# Mutating a minibinder against ribosomal RNA large subunit methyltransferase H

The target was ribosomal RNA large subunit methyltransferase H from unclassified Candidatus Peregrinibacteria.

Target sequence: MKIRVVQVGKTKKQEIHDMVEEFLKRLRPFAKIEIIVIQPSPPSKTVTKEKCSEEEGARILKQLNGFALNGFTVAMDERGKEMTSYEFADFLNKFRSSGETLTFVIGGAYGLSENVKAHTDAILSLSKMTFTHEMVRAFLVEQIYRGFCILHKKEYHN

Starting minibinder: SDEEEEEDRRLVANVRRHVSGWLDFYPELTAEEAIEALVALAREKAPPRLVDRSIELIEEIVRELKAARARAAQ

Structure prediction before any mutation:
């Protein structure tokens, strides 16, 4: 199974970077995970945060696959669908034996543009609360790991 | 041909997987609402030569999976 995580910018907080790397290490037996780093568009006095997310969105769209032939894409956004850990495990399981890629998309500091969200297949929420984009990276890889632990009956999810 | 049949089997499997994963996110939609949304995605994103077949499969598979999920919930 191949998973891609498309993210805007490198992870700068060392503590978050280390947490992500720990879960990526634990995930190696279950999936090939690739981190795709999109160059951020920083705001300025003349560039609104909405414009920044639109510019980042154009670069993100170049990484996304088409419908039904190249896998499944999920945008991360607090307004998306919330799942239980078992529901998320069942979702992951649908792609486990395919040659297709499951892609997760995490926006920059100012979130994902509406155009990106309209062009993904689905939108997933970790919580109705808002997290920083770097924290989302850590939570997502931890939830993917938890999903595989459920599928392989490994004691992690209680 | 055998090649065309194998390509169709692969498309069927891919569309089934896609629809199945998609329905996990939108279980509240009726079959008709789900078909409308997925058909719109296929018209925009599927390769032109596969659009008509993809739409046909979406209609069939959505109804199949919604019915199966309704039975499992009983």
């Amino acid at each position: 199974m191949k998973i891609r995580v498309v993210q805007v910018g490198k992870t700068k907080k060392q503590e978050i970077h280390d947490m992500v790397e720990e879960f990526l290490k634990r995930l190696r037996p279950f999936a090939k995970i690739e981190i795709i780093v999109i160059q951020p568009s920083p705001p300025s006095k003349t560039v609104t945060k909405e414009k920044c997310s639109e510019e980042e969105g154009a670069r993100i769209l170049k990484q996304l696959n088409g419908f039904a032939l190249n896998g499944f894409t999920v945008a991360m956004d607090e307004r998306g669908k919330e799942m239980t850990s078992y529901e998320f495990a069942d979702f992951l399981n649908k792609f486990r034996s395919s040659g297709e890629t499951l892609t997760f998309v995490i926006g920059g500091a100012y979130g994902l543009s509406e155009n990106v969200k309209a062009h993904t297949d689905a939108i997933l929420s970790l919580s109705k609360m808002t997290f920083t984009h770097e924290m989302v990276r850590a939570f997502l890889v931890e939830q993917i790991y938890r999903g595989f632990c459920i599928l392989h009956k490994k004691e992690y999810h209680n | 041909s055998d090649e065309e049949e194998e390509e169709d089997r692969r498309l069927v499997a891919n569309v089934r997987r896609h629809v199945s994963g998609w329905l996990d996110f939108y279980p509240e939609l009726t079959a008709e609402e789900a078909i409308e949304a997925l058909v719109a995605l296929a018209r925009e994103k599927a390769p032109p030569r596969l659009v008509d077949r993809s739409i046909e499969l979406i209609e069939e598979i959505v109804r199949e999976l919604k019915a199966a999920r309704a039975r499992a919930a009983q």

All structures and binding outcomes here were predicted from computed models of the complex, not measured.

## Trial 1: L11T+Y26N+E44Q

L11T+Y26N+E44Q left predicted binding essentially unchanged, so the starting design remained the parent. T11 gave up a marginal contact with target L69, N26 lost the packing on target A122, and Q44 no longer hydrogen-bonded to target H119. Either these contacts mattered little, or new packing between binder P27 and target K81 compensated.

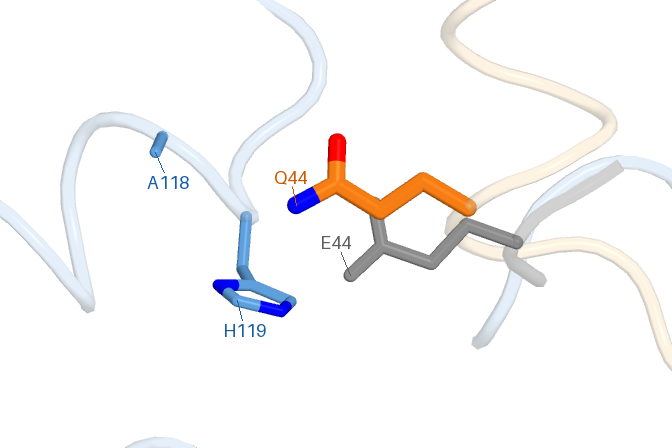
E44Q near target A118 and H119, with the old side chain gray, the new one orange and target residues blue. In every panel, a dashed line is a polar contact in that particular model; the text counts only contacts that most of the models share.

## Trial 2: F25V

F25V was predicted to diminish binding sharply. From helix 1, F25 had packed into a largely hydrophobic patch formed by target F72, V74, K81, M83, F91, A122, I123 and L124. The variant had no reliable pose, probably because valine was too short to fill that space.

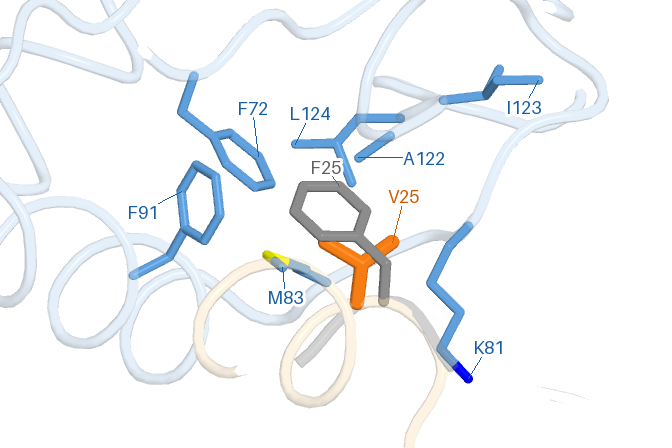
F25V among target F72, K81, M83, F91, A122, I123 and L124.

## Trial 3: W22E+D24E+K45Y

Predicted binding fell steeply with W22E+D24E+K45Y, and the binder could not be placed with confidence. In the parent, W22 packed on target F72 and hydrogen-bonded to the backbone of target D121, while D24 formed a salt bridge with target K94. K45, on helix 2, lay against target F67 and H119. Any of these mutations could have been responsible.

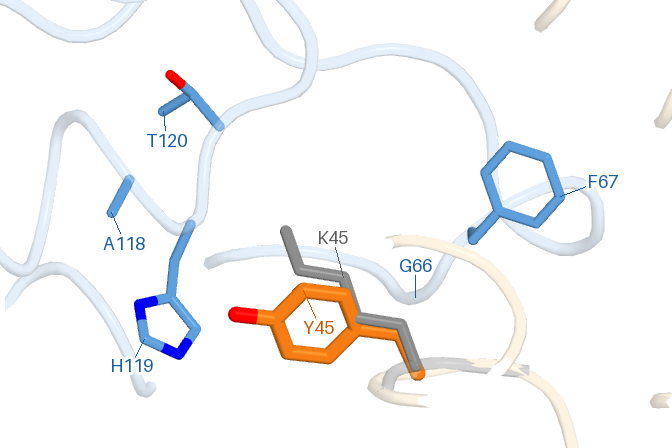
K45Y, overlaid on the parent's pose, near target G66, F67, A118, H119 and T120.

## Trial 4: S20D

S20D was predicted to boost binding, and this variant became the parent. Serine and aspartate both packed against target K94 from helix 1, so the likely gain was a negative charge beside the lysine. Elsewhere, binder N14 picked up packing on target A68, while binder L50 lost contact with target L69.

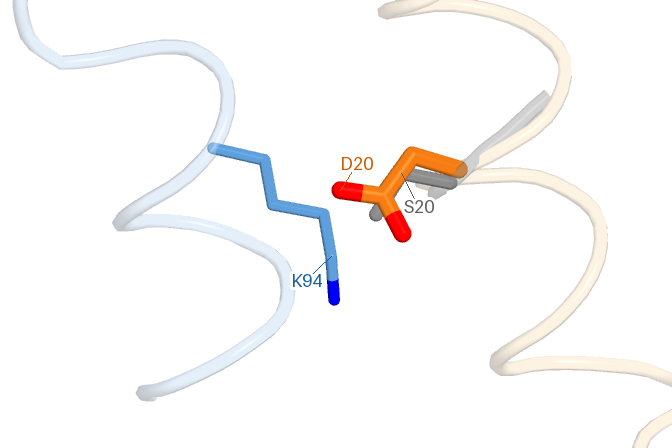
S20D beside target K94.

## Trial 5: I58L

With I58L, predicted binding diminished greatly and no dependable pose emerged. I58, on helix 3, had packed against target F67. Leucine is just as large and similarly hydrophobic, so its different branching may have mattered, but the contacts did not explain so large an effect.

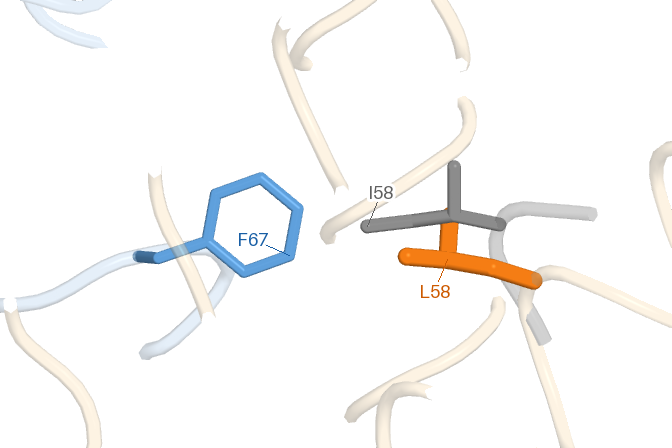
I58L, overlaid on the parent's pose, beside target F67.

## Trial 6: N14Y+R17Y+A42F

N14Y+R17Y+A42F was predicted to diminish binding severely, leaving the pose uncertain. On helix 1, N14 had hydrogen-bonded to target E100 and the A68 backbone, and R17 had made a salt bridge with target E100. On helix 2, A42 had sat against target F67. The aromatic replacements may have cost polar contacts or crowded the interface.

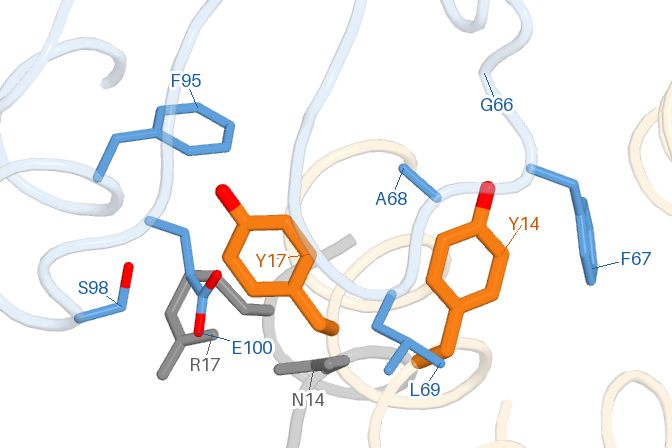
R17Y and N14Y near target G66, F67, A68, L69, F95, S98 and E100.

## Trial 7: R17Q

R17Q diminished predicted binding. The arginine had stretched along target K94, F95 and S98 and paired with E100. Glutamine still packed on target F95 and hydrogen-bonded to S98 and the K94 backbone, but these neutral contacts apparently could not replace the salt bridge.

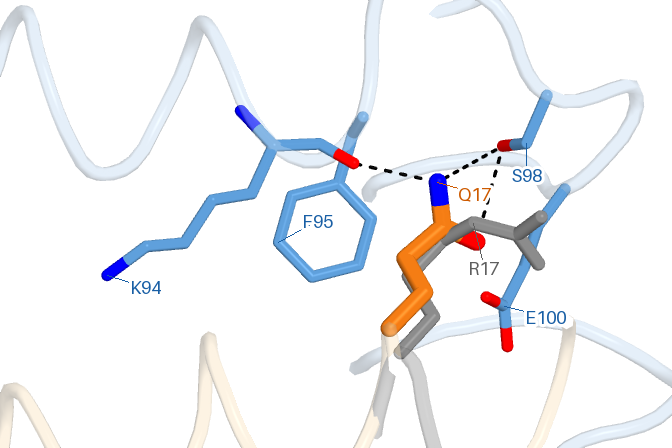
R17Q with target K94, F95, S98 and E100.

## Trial 8: P47W

A large drop in binding was predicted for P47W. In the loop after helix 2, either residue packed on target L69. However, binder N14 lost its hold on target A68 and binder H18 left target F67, despite new contacts from binder W22 and D24. Replacing a rigid proline with a bulky ring may have unsettled the fit.

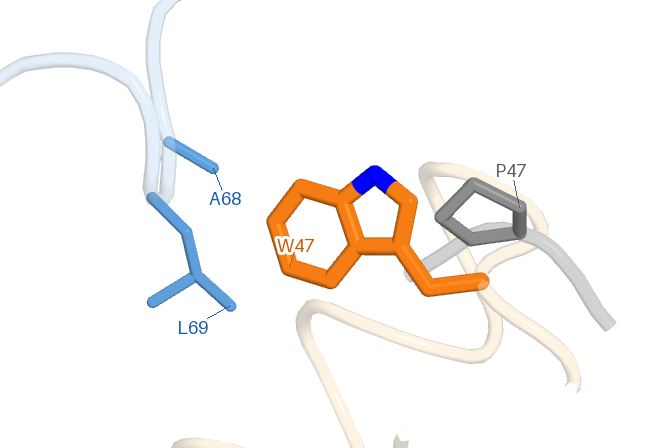
P47W near target A68 and L69, with the parent overlaid on the variant's pose.

## Trial 9: N14D+L41F+E44K

Together, N14D+L41F+E44K were predicted to diminish binding. D14 lost the asparagine's hydrogen bonds and brought a negative charge close to target E100, while K44 lost the hydrogen bond to target H119. On helix 2, F41 extended the leucine's packing on target F67 to H119, T120 and D121. Repulsion at position 14 was a plausible cause, though it was not isolated.

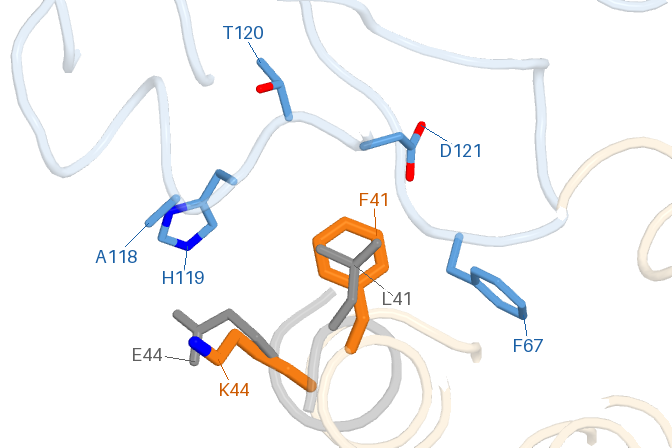
L41F and E44K near target F67, A118, H119, T120 and D121.

## Trial 10: R17F

R17F was predicted to diminish binding markedly. Phenylalanine covered the same target residues as arginine (K94, F95, S98 and E100) but could form no salt bridge. Even a new ion pair between binder D20 and target K94 did not rescue it. As with glutamine, the missing positive charge seemed to matter.

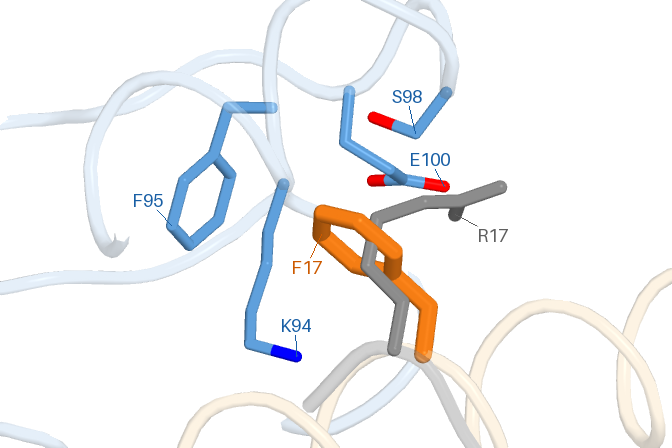
R17F against target K94, F95, S98 and E100.

## Trial 11: F25H

For F25H, the prediction was greatly diminished binding with no trustworthy pose. Histidine kept a flat ring, but a smaller and more polar one than the phenylalanine that had lain against target M83, F91 and L124. Taken with F25V, this suggested that the patch needed both bulk and hydrophobicity.

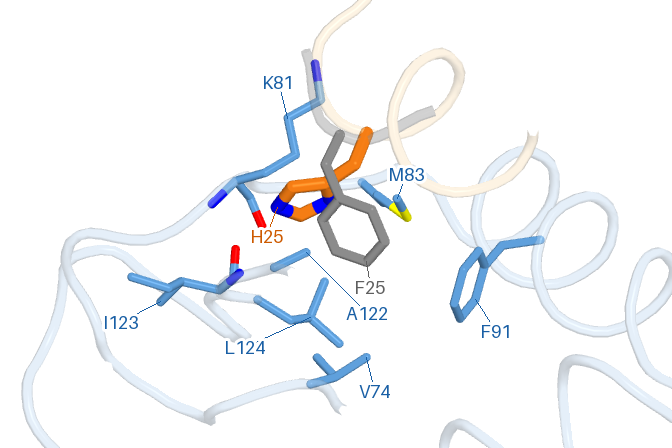
F25H, overlaid on the parent's pose, among target V74, K81, M83, F91, A122, I123 and L124.

## Trial 12: G21K

G21K made little difference to predicted binding and was not kept. Where the helix 1 glycine had only grazed the target, lysine packed on target F72, K94 and F95 and formed a salt bridge with E100. Its neighbors may have paid for this, as binder R17 lost packing on target F95 and binder D20 on target K94.

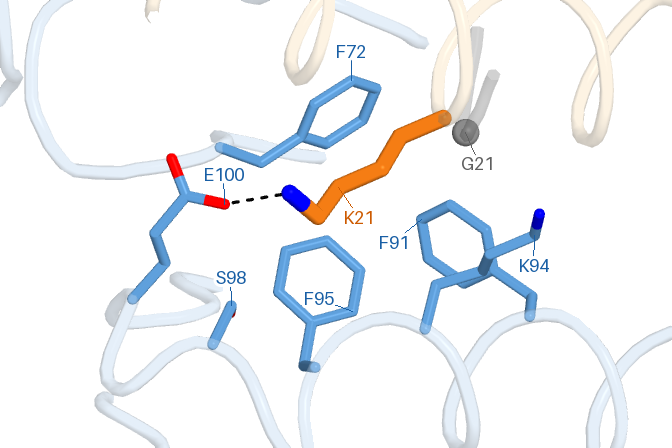
G21K near target F72, F91, K94, F95, S98 and E100.

## Trial 13: L41K

L41K boosted predicted binding and was carried forward in the new parent. Leucine had packed on target F67, whereas lysine hydrogen-bonded to the backbone of target A118 and T120. Backbone carbonyls at the end of a helix are good partners for an amino group, which probably explained the gain.

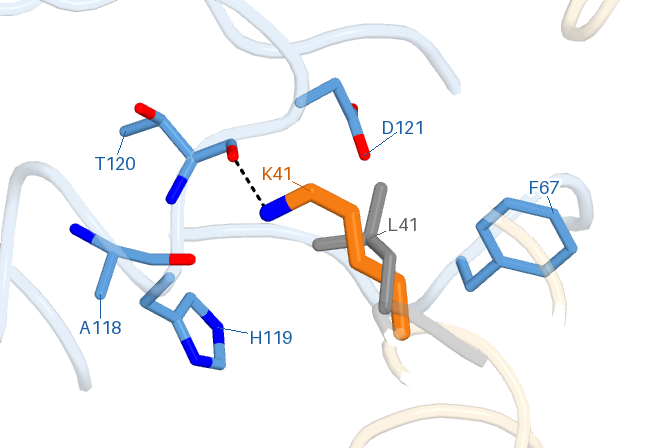
L41K near target F67, A118, H119, T120 and D121.

## Trial 14: K41W

Binding was predicted to diminish with K41W. Tryptophan restored packing on target F67 and hydrogen-bonded to target D121, but gave up the lysine's backbone bonds. Binder H18 also lost its own hydrogen bond to target D121. This site appeared to reward a slender, charged donor over a large ring.

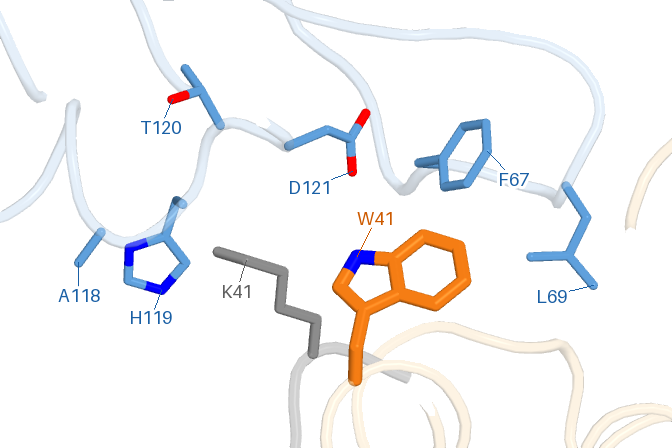
K41W near target F67, L69, A118, H119, T120 and D121.

## Trial 15: N14R+G21V+W22Y

N14R+G21V+W22Y was predicted to boost binding, giving a new parent. N14 had by then been making only glancing contacts, whereas R14 packed on target N70 and E100. V21 filled the space beside the former glycine, against target F72, F91, K94 and F95. Y22 largely gave up the tryptophan's contacts with target F72 and D121. Better hydrophobic filling and a positive charge near target E100 were both plausible benefits, but no single mutation could be credited.

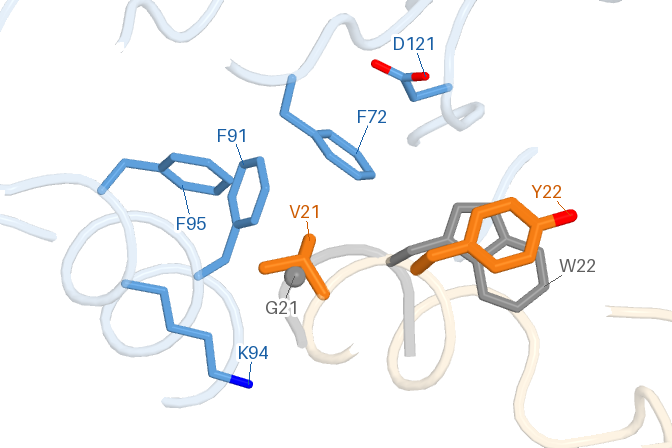
G21V and W22Y near target F72, F91, K94, F95 and D121.

## Trial 16: E44V

Predicted binding held roughly steady with E44V, and the parent was retained. Valine could not keep the helix 2 glutamate's hydrogen bond to target H119, while binder R14 gained a salt bridge with target E100. As in trial 1, the hydrogen bond seemed dispensable.

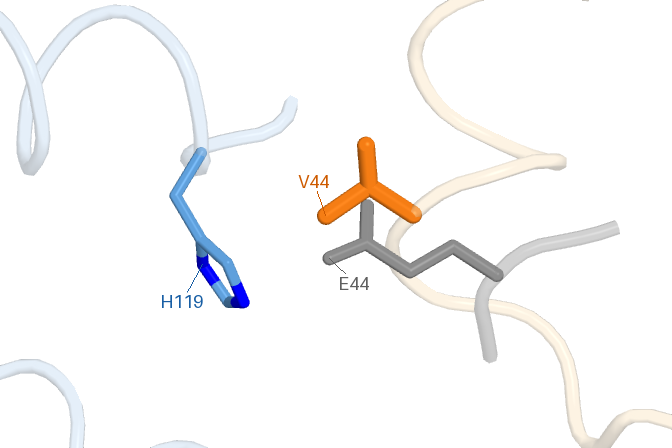
E44V beside target H119.

## The final design

The best design carried N14R+S20D+G21V+W22Y+L41K. It was predicted to bind far better than the starting design, with a confidently modeled interface.

Final sequence: SDEEEEEDRRLVARVRRHVDVYLDFYPELTAEEAIEALVAKAREKAPPRLVDRSIELIEEIVRELKAARARAAQ

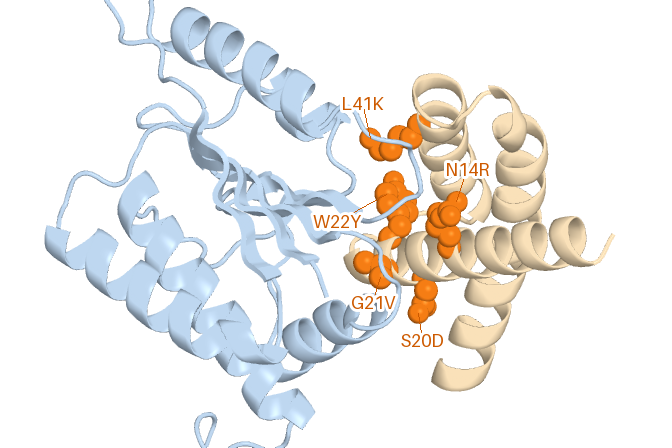
The final complex, with the target pale blue, the binder pale orange and side chains that differ from the start as orange spheres.

## What this target wants from a binder

The predictions favored an interface carried mainly by helix 1, with a large hydrophobic ring at binder position 25 against target F72, M83, F91 and L124. Beside it, valine suited position 21, although it was tested only in combination.

Around this core, the models preferred complementary charges: arginine at binder position 17 for target E100, and aspartate at 20, alongside D24, for target K94. Arginine at 14 also belonged to a favorable combination. On helix 2, lysine at 41 was preferred, bonding to the backbone of target A118 and T120, while position 44 was tolerant.

The predictions argued against a smaller or more polar residue at binder position 25, losing the charge at 17, tryptophan at 41 or 47 and, less certainly, an acid at 14. P47 and I58, near target F67 and L69, were best left alone. Extra contacts did not by themselves boost predicted binding, and seemed most useful when they preserved the neighboring interactions.